Mutating an antibody Fv against a Streptomyces serine/threonine protein kinase

The target is a Streptomyces serine/threonine protein kinase, possibly just one domain of it: MLLDHEPKDLDTGQPVAVGFADEGDVYTLPGNEIEGWNGTMISLWSGRTTRLPSYEECTNMVDAEGTRKQQLTKNGVLCVRTSAGNIARLKLTALGSDGIGSDNRNMFDAVIWDAS

The starting Fv, numbered sequentially along each chain: VH: QVQLQQPGAELVKPGASVKLSCKASGYDFEYWLMNWVKQRPGQGLEWIGNIDPGRGITHYNEKFKNKATLTVDTSSSTAYMQLSSLTSDDSAVYYCANRIRNNYYWGQGTLVTVSA VL: DIVMTQAAPSVPVTPGESVSISCRSSKSVQLSPNRNALYWFLQRPGQSPQLLIYRASNRASGVPDRFSGSGSGTAFTLRISRVEAEDVGVYYCLQTLQIPLTFGAGTKLELK

This is the structural model for those sequences.
């Protein structure tokens, strides 16, 4: 799953570019950061562990400690509450370029859970 | 309860500016986009733009980019729209609105009347 | 810009009838197989808009089950079964896939 400077909707298995509209959830920034759009909250589960959180663990972490912005680290694991209220787990697998005017492309393994 | 409170009416002269307010309550104001929408008497709805209150970042419909300026005061949970160089074409009801999770909330609208 | 078209400017109805209101987009607003960036609103006379249907097919909280939405991609329908007098007003579709957000021109539901 690719994330870049344009907000993506995470409520599917494939991110969809939504161009700063209401459906957007997350985008990445220069300096290896990820940021929430339209109410999306992000928490760091672990910067270095290989154990992945369950749905309940991600929900509890993001609802307790979620912020709008988090630092990306290689093998870091993030929990996300999307703008629509769903929960996503993101594991960073490749950091993108941090150059001026670069694509800021970051690759993740993602699991998306409907909060229904 | 999510509430968006707008003053009911503004009477202004051609060529002047007006600053419309939208006071939010019942949710975390700085995390959710605020949209502004125009409705001329007996006409449909037009999206003016949005603002991310936490970052102050704005996006405008091209039609309104030289007419409207969106700002916020996060300390008072209030969004503002300034309309400049008013003409009779600006006489309309102006709504603030946002999507929080799976619901849209609307203010009651402010009727702007541009009259000599 | 995505153009939203509601072909019927008004629909006359007798209470108790069922009606359908159409909305088409100039580009697909589909986010995923089960999710479309498409919303339906009712604006009753003298009131602000009220959400009826979110993401094409989901009733908003407090909306009676006689309202239903269907469709995907570029073609959407709002159905109102057993219309009541309180359902009078103008119905708007909205796409939220991309900025500028765009509304249909509205379809006025009128009692015969």
């Amino acid at each position: 799953m690719l994330l870049d400077h344009e907000p993506k909707d995470l409520d599917t298995g494939q991110p969809v570019a939504v161009g700063f509209a209401d459906e957007g959830d997350v985008y990445t920034l220069p300096g290896n950061e990820i940021e929430g759009w339209n109410g999306t909250m992000i928490s760091l589960w672990s910067g270095r562990t290989t154990r992945l959180p369950s749905y309940e663990e991600c929900t509890n972490m993001v609802d307790a400690e979620g912020t709008r912005k988090q630092q990306l680290t290689k093998n870091g694991v993030l929990c996300v509450r999307t703008s629509a209220g769903n929960i996503a787990r993101l594991k960073l697998t490749a950091l993108g370029s941090d150059g001026i005017g670069s694509d800021n492309r970051n690759m993740f393994d993602a699991v998306i859970w409907d909060a229904s | 309860q999510v509430q968006l409170q707008q003053p009911g009416a503004e009477l202004v002269k051609p060529g002047a500016s007006v600053k419309l307010s939208c006071k939010a309550s019942g949710y975390d104001f700085e995390y959710w986009l605020m949209n502004w929408v125009k409705q001329r008497p007996g006409q449909g709805l037009e999206w003016i733009g949005n603002i991310d209150p936490g970052r102050g970042i704005t996006h405008y419909n091209e039609k309104f980019k030289n007419k409207a300026t969106l700002t916020v005061d996060t300390s008072s949970s209030t969004a503002y729209m300034q309309l400049s160089s008013l003409t009779s074409d600006d006489s309309a009801v102006y709504y603030c609105a946002n999507r929080i999770r799976n619901n849209y909330y609307w203010g009651q609208g402010t009727l702007v009347t541009v009259s000599a | 810009d995505i153009v939203m078209t509601q072909a019927a400017p008004s629909v006359p109805v007798t209470p108790g009838e069922s009606v359908s209101i159409s909305c088409r987009s100039s580009k697909s607003v589909q986010l995923s197989p089960n999710r479309n960036a498409l919303y339906w609103f009712l604006q009753r006379p003298g009131q602000s808009p009220q959400l009826l249907i979110y993401r094409a097919s989901n009733r908003a909280s407090g909306v009676p089950d006689r309202f239903s939405g269907s469709g995907s991609g570029t073609a959407f329908t709002l159905r109102i079964s057993r219309v009541e007098a309180e359902d009078v007003g103008v119905y708007y579709c909205l796409q939220t896939l991309q900025i500028p957000l765009t509304f249909g021109a509205g379809t006025k539901l009128e009692l015969k």

None of these binders has been made or assayed, so every structure and binding effect is a prediction.

1. What happens when the starting sequence takes heavy-chain Y31W + heavy-chain R99H + light-chain R55S? Result: a large predicted loss. In the parent sequence, heavy-chain Y31 rests against target M41 and R68, heavy-chain R99 hydrogen-bonds to target S83 and the D22 backbone, and light-chain R55 forms a salt bridge with target E23. The variant cannot be placed reliably on the target, so its contacts are unknown, and no single mutation can be blamed.

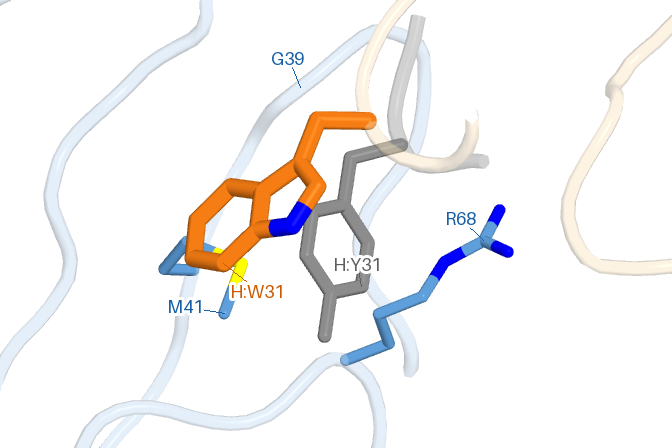
Heavy-chain Y31W is laid onto the parent's pose near target G39, M41 and R68, with the old side chain gray, the new one orange and target residues blue. Throughout, dashed lines are the polar contacts of just the one model drawn; a bond that most other predictions lack is treated as absent in the text.

2. Does light-chain Q98L make a difference? Result: the prediction is essentially unchanged, and the parent sequence stays. Glutamine and leucine both only graze target V18 and A21, so this CDR-L3 position probably offers too little contact for a more hydrophobic side chain to matter.

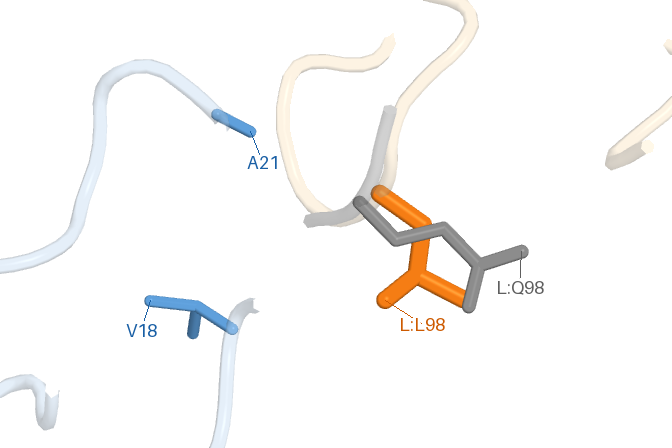
Light-chain Q98L is shown with target V18 and A21.

3. How does heavy-chain G54S fare? Result: it scores below the parent sequence and is dropped. The CDR-H2 glycine just brushes target R68, and the serine variant has no dependable modelled placement. So faint a contact does not explain the loss, though the loop may need glycine's small size or backbone freedom.

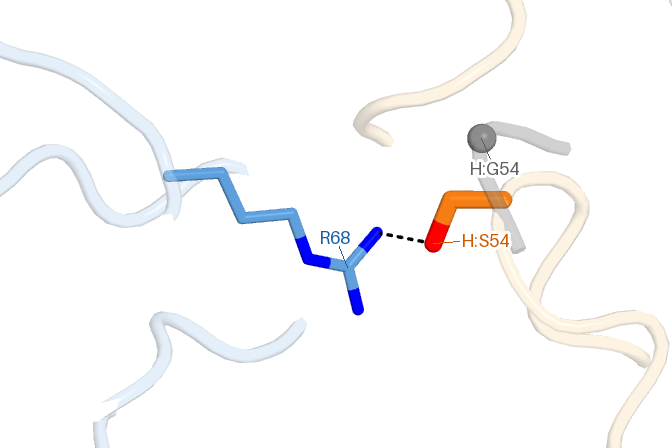
Heavy-chain G54S is shown with target R68.

4. What does heavy-chain Y31V do? Result: it brings a predicted gain and enters the parent sequence. This CDR-H1 residue keeps its backbone hydrogen bond to the backbone of target G39, but valine sits against G39 itself, whereas tyrosine leans on target M41 and R68. Nearby, heavy-chain R55 trades a close approach of like charges with target R68 for a packing contact. A compact side chain may let this region settle more comfortably.

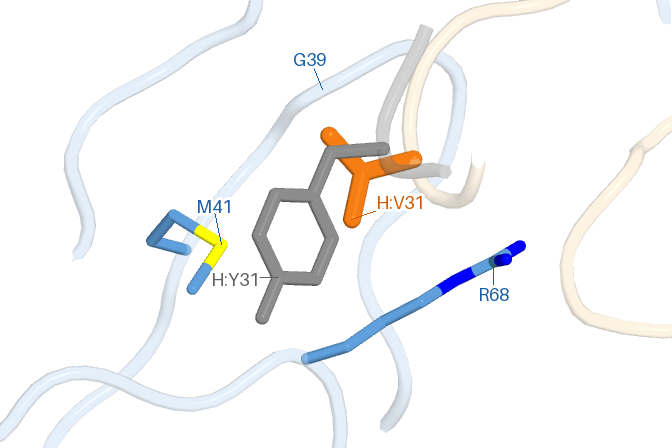
Heavy-chain Y31V is shown with target G39, M41 and R68.

5. What comes of heavy-chain L33V + heavy-chain R101L + light-chain L101K? Result: the variant comes out ahead in the prediction, and all three mutations carry forward. Heavy-chain V33 preserves leucine's contacts with target W37 and N38. Heavy-chain R101L, in CDR-H3, gives up packing against target R81 and G85 but removes a positive charge from beside R81. Light-chain K101, in CDR-L3, still touches target A21 and adds a salt bridge to D22. Better charge matching is a plausible cause, although the mutations' separate shares are unknown.

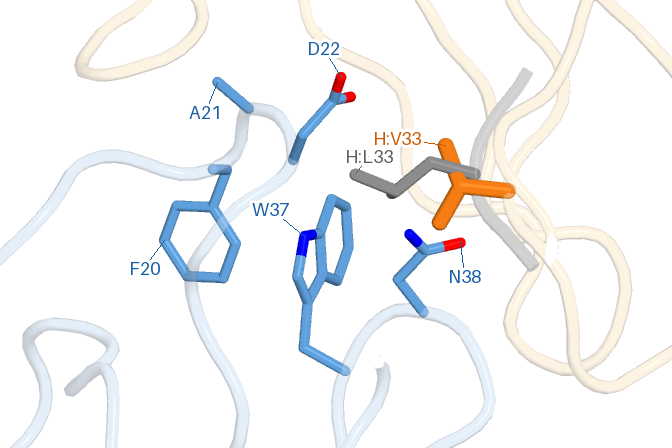
Heavy-chain L33V is shown with target F20, A21, D22, W37 and N38.

6. How does the design respond to light-chain L31F? Result: with a predicted loss, so leucine stays. In CDR-L1, leucine lies against target E23, and phenylalanine additionally reaches target D9, V16 and V18. However, light-chain R35 loses its salt bridges to target D9 and E23. The ring's extra packing seems not to repay the disturbance to its charged neighbor.

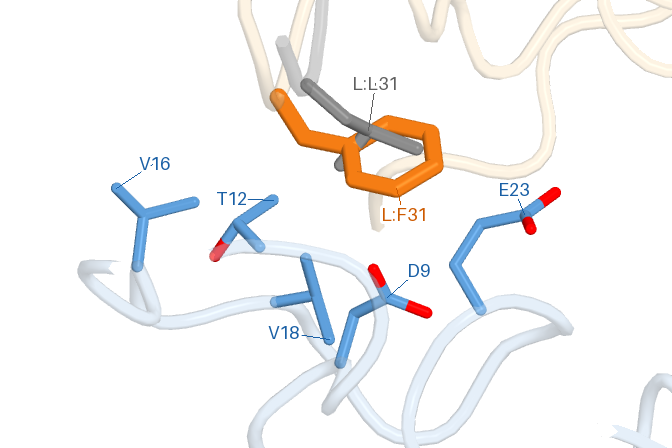
Light-chain L31F is shown with target D9, T12, V16, V18 and E23.

7. What about heavy-chain L101P + light-chain I99T? Result: the pair scores about level with the parent sequence and is not kept. Proline nestles against target A84 and G85, which leucine only skims, while threonine adds target F20 to the existing A21 contact. Heavy-chain R99 gains a hydrogen bond to the target S83 backbone, but light-chain R55 loses its salt bridge with target E23. These changes may cancel out.

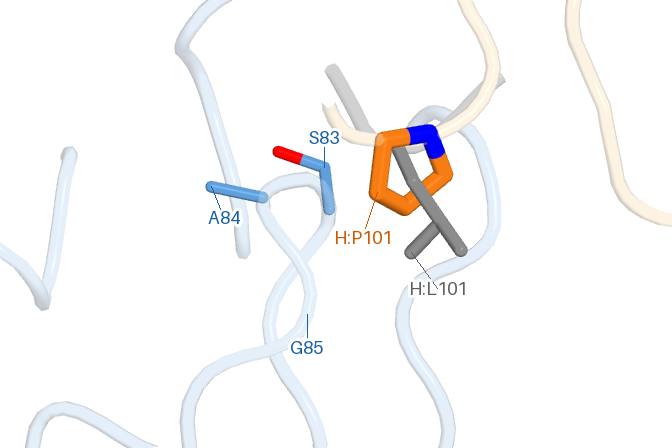
Heavy-chain L101P is shown with target S83, A84 and G85.

8. Where does light-chain I99V leave the design? Result: about even in the prediction, so the parent sequence is unchanged. Valine meets target A21 just as isoleucine does, which suggests that isoleucine's extra carbon contributes little here.

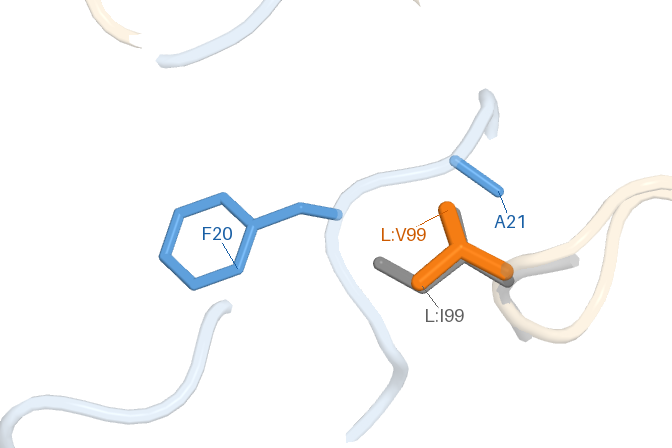
Light-chain I99V is shown with target F20 and A21.

9. What follows from heavy-chain V33F + heavy-chain N50Q? Result: the variant scores far below the parent sequence and is discarded. Both larger residues keep their predecessors' contacts, phenylalanine with target W37 and N38, and glutamine with the target F20 backbone. Around them, some contacts appear while others vanish: heavy-chain V31 leaves target R68, heavy-chain D52 leaves target W37, and light-chain R35 loses its salt bridge to target E23. Added bulk may shift the whole fit, though either mutation could be responsible.

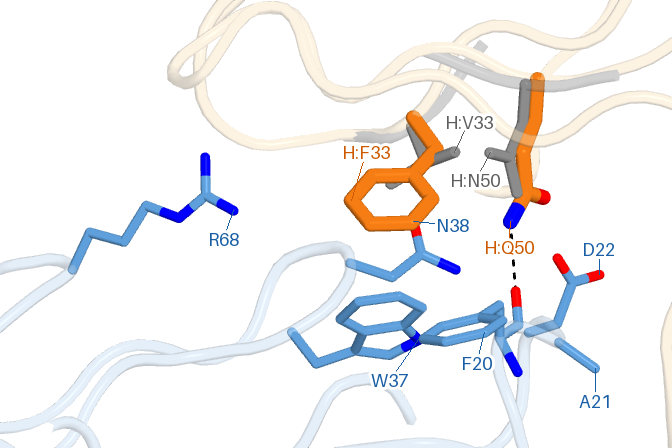
Heavy-chain V33F + heavy-chain N50Q are shown with target F20, A21, D22, W37, N38 and R68.

10. How does light-chain L31R compare? Result: it comes out behind in the prediction and is not adopted. Arginine retains leucine's packing against target E23 and adds salt bridges to target D9 and E23, so the contacts do not explain the loss. One possibility is that confining a long, charged side chain near light-chain R35 costs more than the new pairings return.

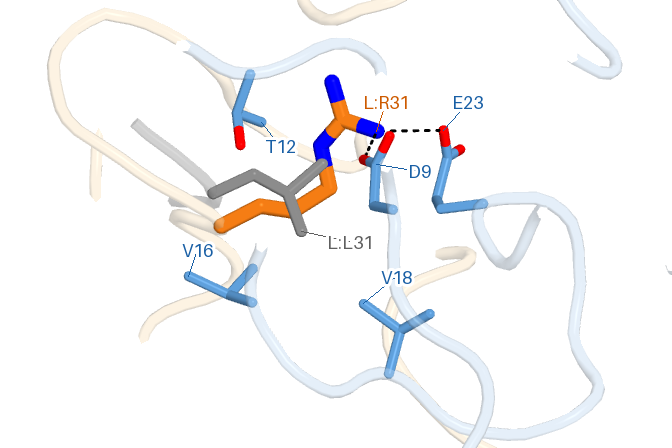
Light-chain L31R is shown with target D9, T12, V16, V18 and E23.

11. What is the effect of heavy-chain V31Y + heavy-chain V33L + heavy-chain L101G? Result: a large predicted loss, and the parent sequence stands. Tyrosine and leucine return to their starting contacts, with the backbone hydrogen bonds to target G39 and N38 intact. Glycine reduces an already light touch on target S83, A84 and G85 to S83 alone. The direction agrees with trial 4's preference for heavy-chain V31, but these modest contact changes do not account for the size of the drop.

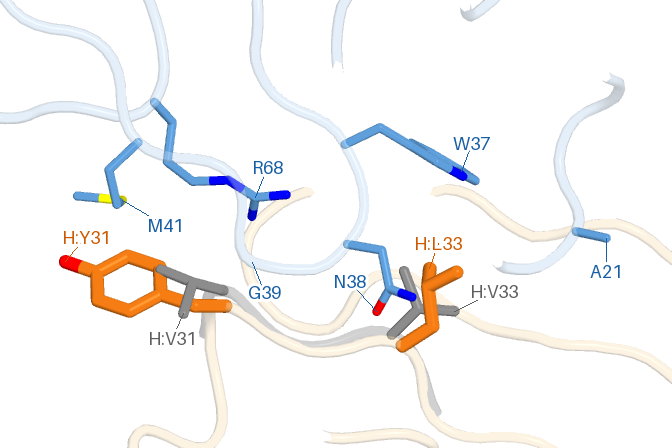
Heavy-chain V31Y + heavy-chain V33L are shown with target A21, W37, N38, G39, M41 and R68.

12. How does heavy-chain R99N + light-chain I99V turn out? Result: it scores above the parent sequence and replaces it. In CDR-H3, arginine hydrogen-bonds to target S83 and the D22 backbone. Asparagine instead bonds to the target D22 side chain and, through its own backbone, to target N38. Heavy-chain N102 also gains packing and a hydrogen bond at target A84, while light-chain V99 keeps the contact with target A21. Since light-chain I99V alone is neutral in trial 8, the shorter, polar asparagine probably supplies the gain, perhaps by letting its loop sit closer.

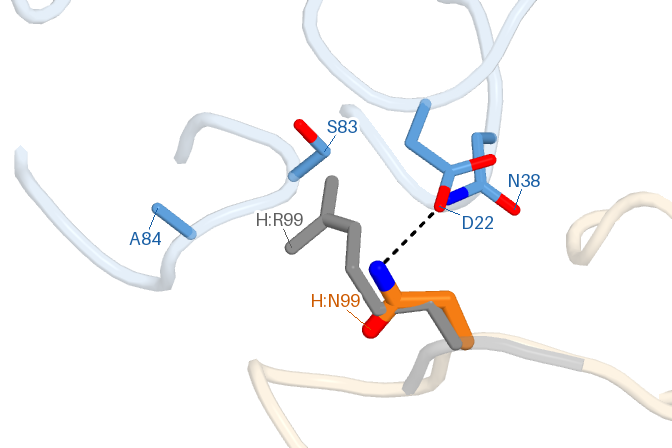
Heavy-chain R99N is shown with target D22, N38, S83 and A84.

13. What does heavy-chain N102K change? Result: the design falls behind in the prediction, so asparagine remains. Asparagine lies against target A84 and hydrogen-bonds to its backbone, whereas lysine finds no lasting partner on the target. A short amide appears to suit this stretch of backbone better than a long, flexible, charged side chain.

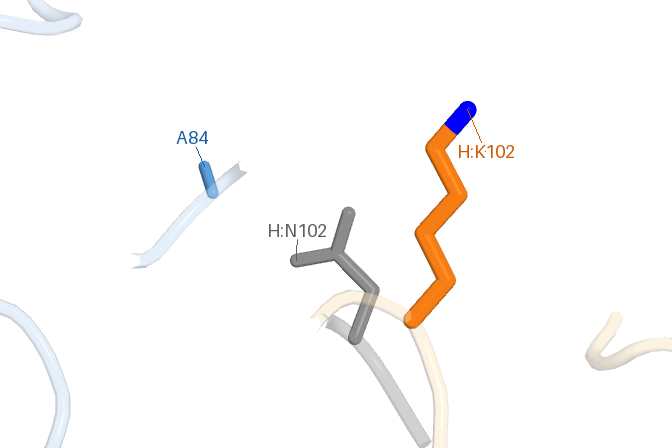
Heavy-chain N102K is shown with target A84.

14. What happens with light-chain R55I + light-chain K101R? Result: the pair lands far behind in the prediction, and neither mutation is kept. In the parent sequence, these residues form salt bridges with target E23 and D22, respectively. Isoleucine cannot make the first, and arginine keeps the charge for the second but changes its shape and reach. With no trustworthy model of the new complex, either remains a possible cause.

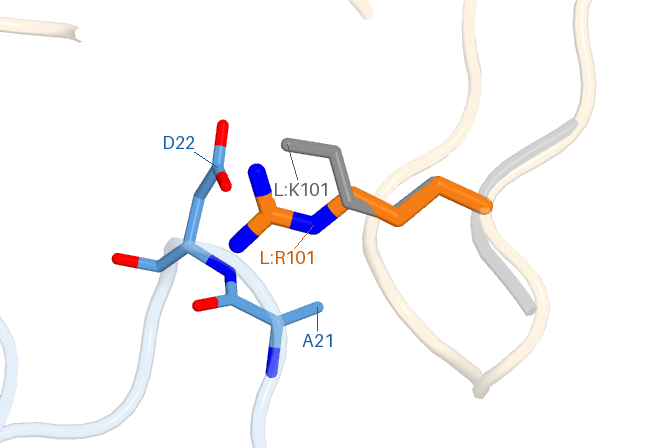
Light-chain K101R is laid onto the parent's pose near target A21 and D22.

15. How does light-chain K101M fare? Result: it scores below the parent sequence, which keeps its lysine. Methionine lies against target A21 and D22 but cannot form lysine's salt bridge to D22. Elsewhere, heavy-chain R55 again comes close to the like charge of target R68. Because methionine and lysine are similar in size, the comparison suggests that the positive charge matters here.

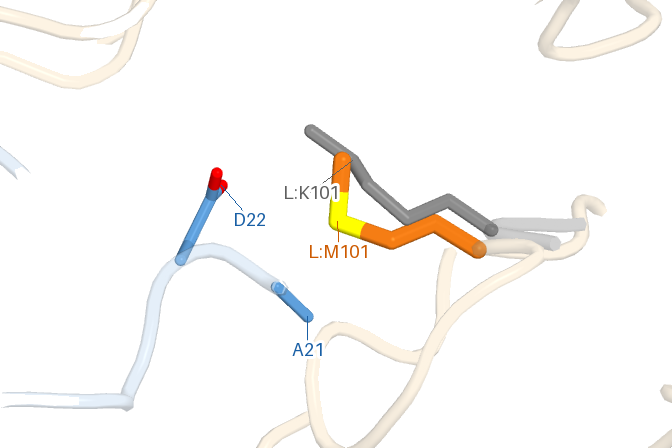
Light-chain K101M is shown with target A21 and D22.

16. What comes of heavy-chain N102D + light-chain Y39D? Result: the predicted loss is large, and both mutations are dropped. In the parent sequence, the asparagine hydrogen-bonds to the target A84 backbone and the tyrosine to target E23. The variant's position on the target is too uncertain to read contacts from. A charged aspartate side chain cannot donate a hydrogen bond, and one near target E23 would probably be repelled, but neither mutation is tried alone.

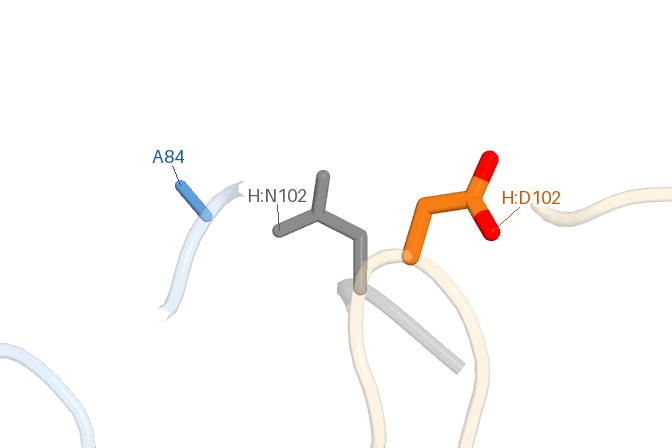
Heavy-chain N102D is laid onto the parent's pose near target A84.

17. Where does heavy-chain D52S + light-chain L31M leave the design? Result: behind in the prediction, so the parent sequence holds. Serine, in CDR-H2, still touches target W37 but lacks aspartate's salt bridge to target R68. Methionine adds target V18 to leucine's E23 contact, and heavy-chain N102 loses its hydrogen bond to target A84. The missing salt bridge is a plausible cause, but so is the methionine, since the other replacements for light-chain L31 also lose ground.

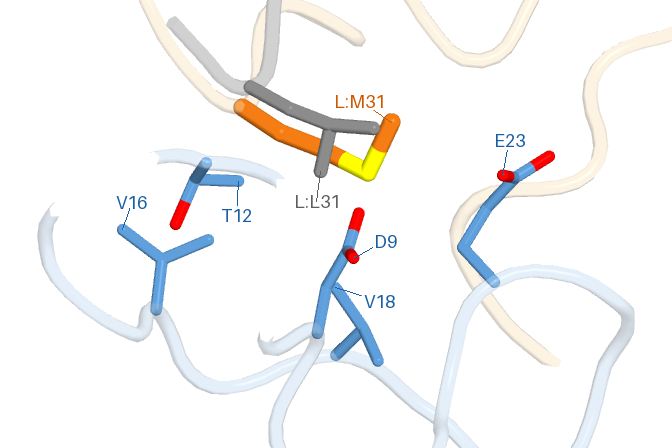
Light-chain L31M is shown with target D9, T12, V16, V18 and E23.

The best design is the one from trial 12, carrying heavy-chain Y31V + L33V + R99N + R101L and light-chain I99V + L101K. It scores far above the starting sequence, and its interface is predicted with moderate confidence.

Its sequence: VH: QVQLQQPGAELVKPGASVKLSCKASGYDFEVWVMNWVKQRPGQGLEWIGNIDPGRGITHYNEKFKNKATLTVDTSSSTAYMQLSSLTSDDSAVYYCANNILNNYYWGQGTLVTVSA VL: DIVMTQAAPSVPVTPGESVSISCRSSKSVQLSPNRNALYWFLQRPGQSPQLLIYRASNRASGVPDRFSGSGSGTAFTLRISRVEAEDVGVYYCLQTLQVPKTFGAGTKLELK

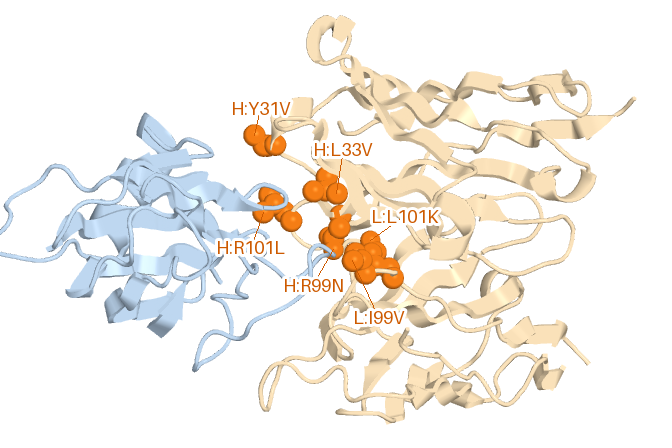
The whole final complex is shown with the target pale blue, the binder pale orange and the side chains that differ from the start as orange spheres.

Against this target, the predictions favor positive charges and hydrogen-bond donors around the acidic loop residues. Target D22 is met by light-chain K101 and heavy-chain N99 and Y104. Target E23 is met by light-chain R35, Y39, R55 and T96, with that R35 also pairing with target D9 and D11. Elsewhere, acidic heavy-chain D52 pairs with target R68, and basic heavy-chain R55 with target E35. Several of these residues are never mutated alone, so their importance is inferred from modelled contacts.

Along target W37, N38 and G39, the predictions favor compact hydrophobic residues, heavy-chain V31 and V33, whose backbones supply the hydrogen bonds. In CDR-H3, they favor short amides at heavy-chain positions 99 and 102. Leucine is the preferred residue among those tried at light-chain 31, while light-chain 98 and 99 tolerate modest changes.

The predictions argue against bulky side chains at heavy-chain 31 and 33, longer or larger ones at light-chain 31, and serine in place of heavy-chain G54. They also disfavor variants that remove the positive partners of target D22 and E23 or put an acid beside them. Extra contacts alone do not ensure a predicted gain, so each mutation is best judged together with what its neighbors keep or lose.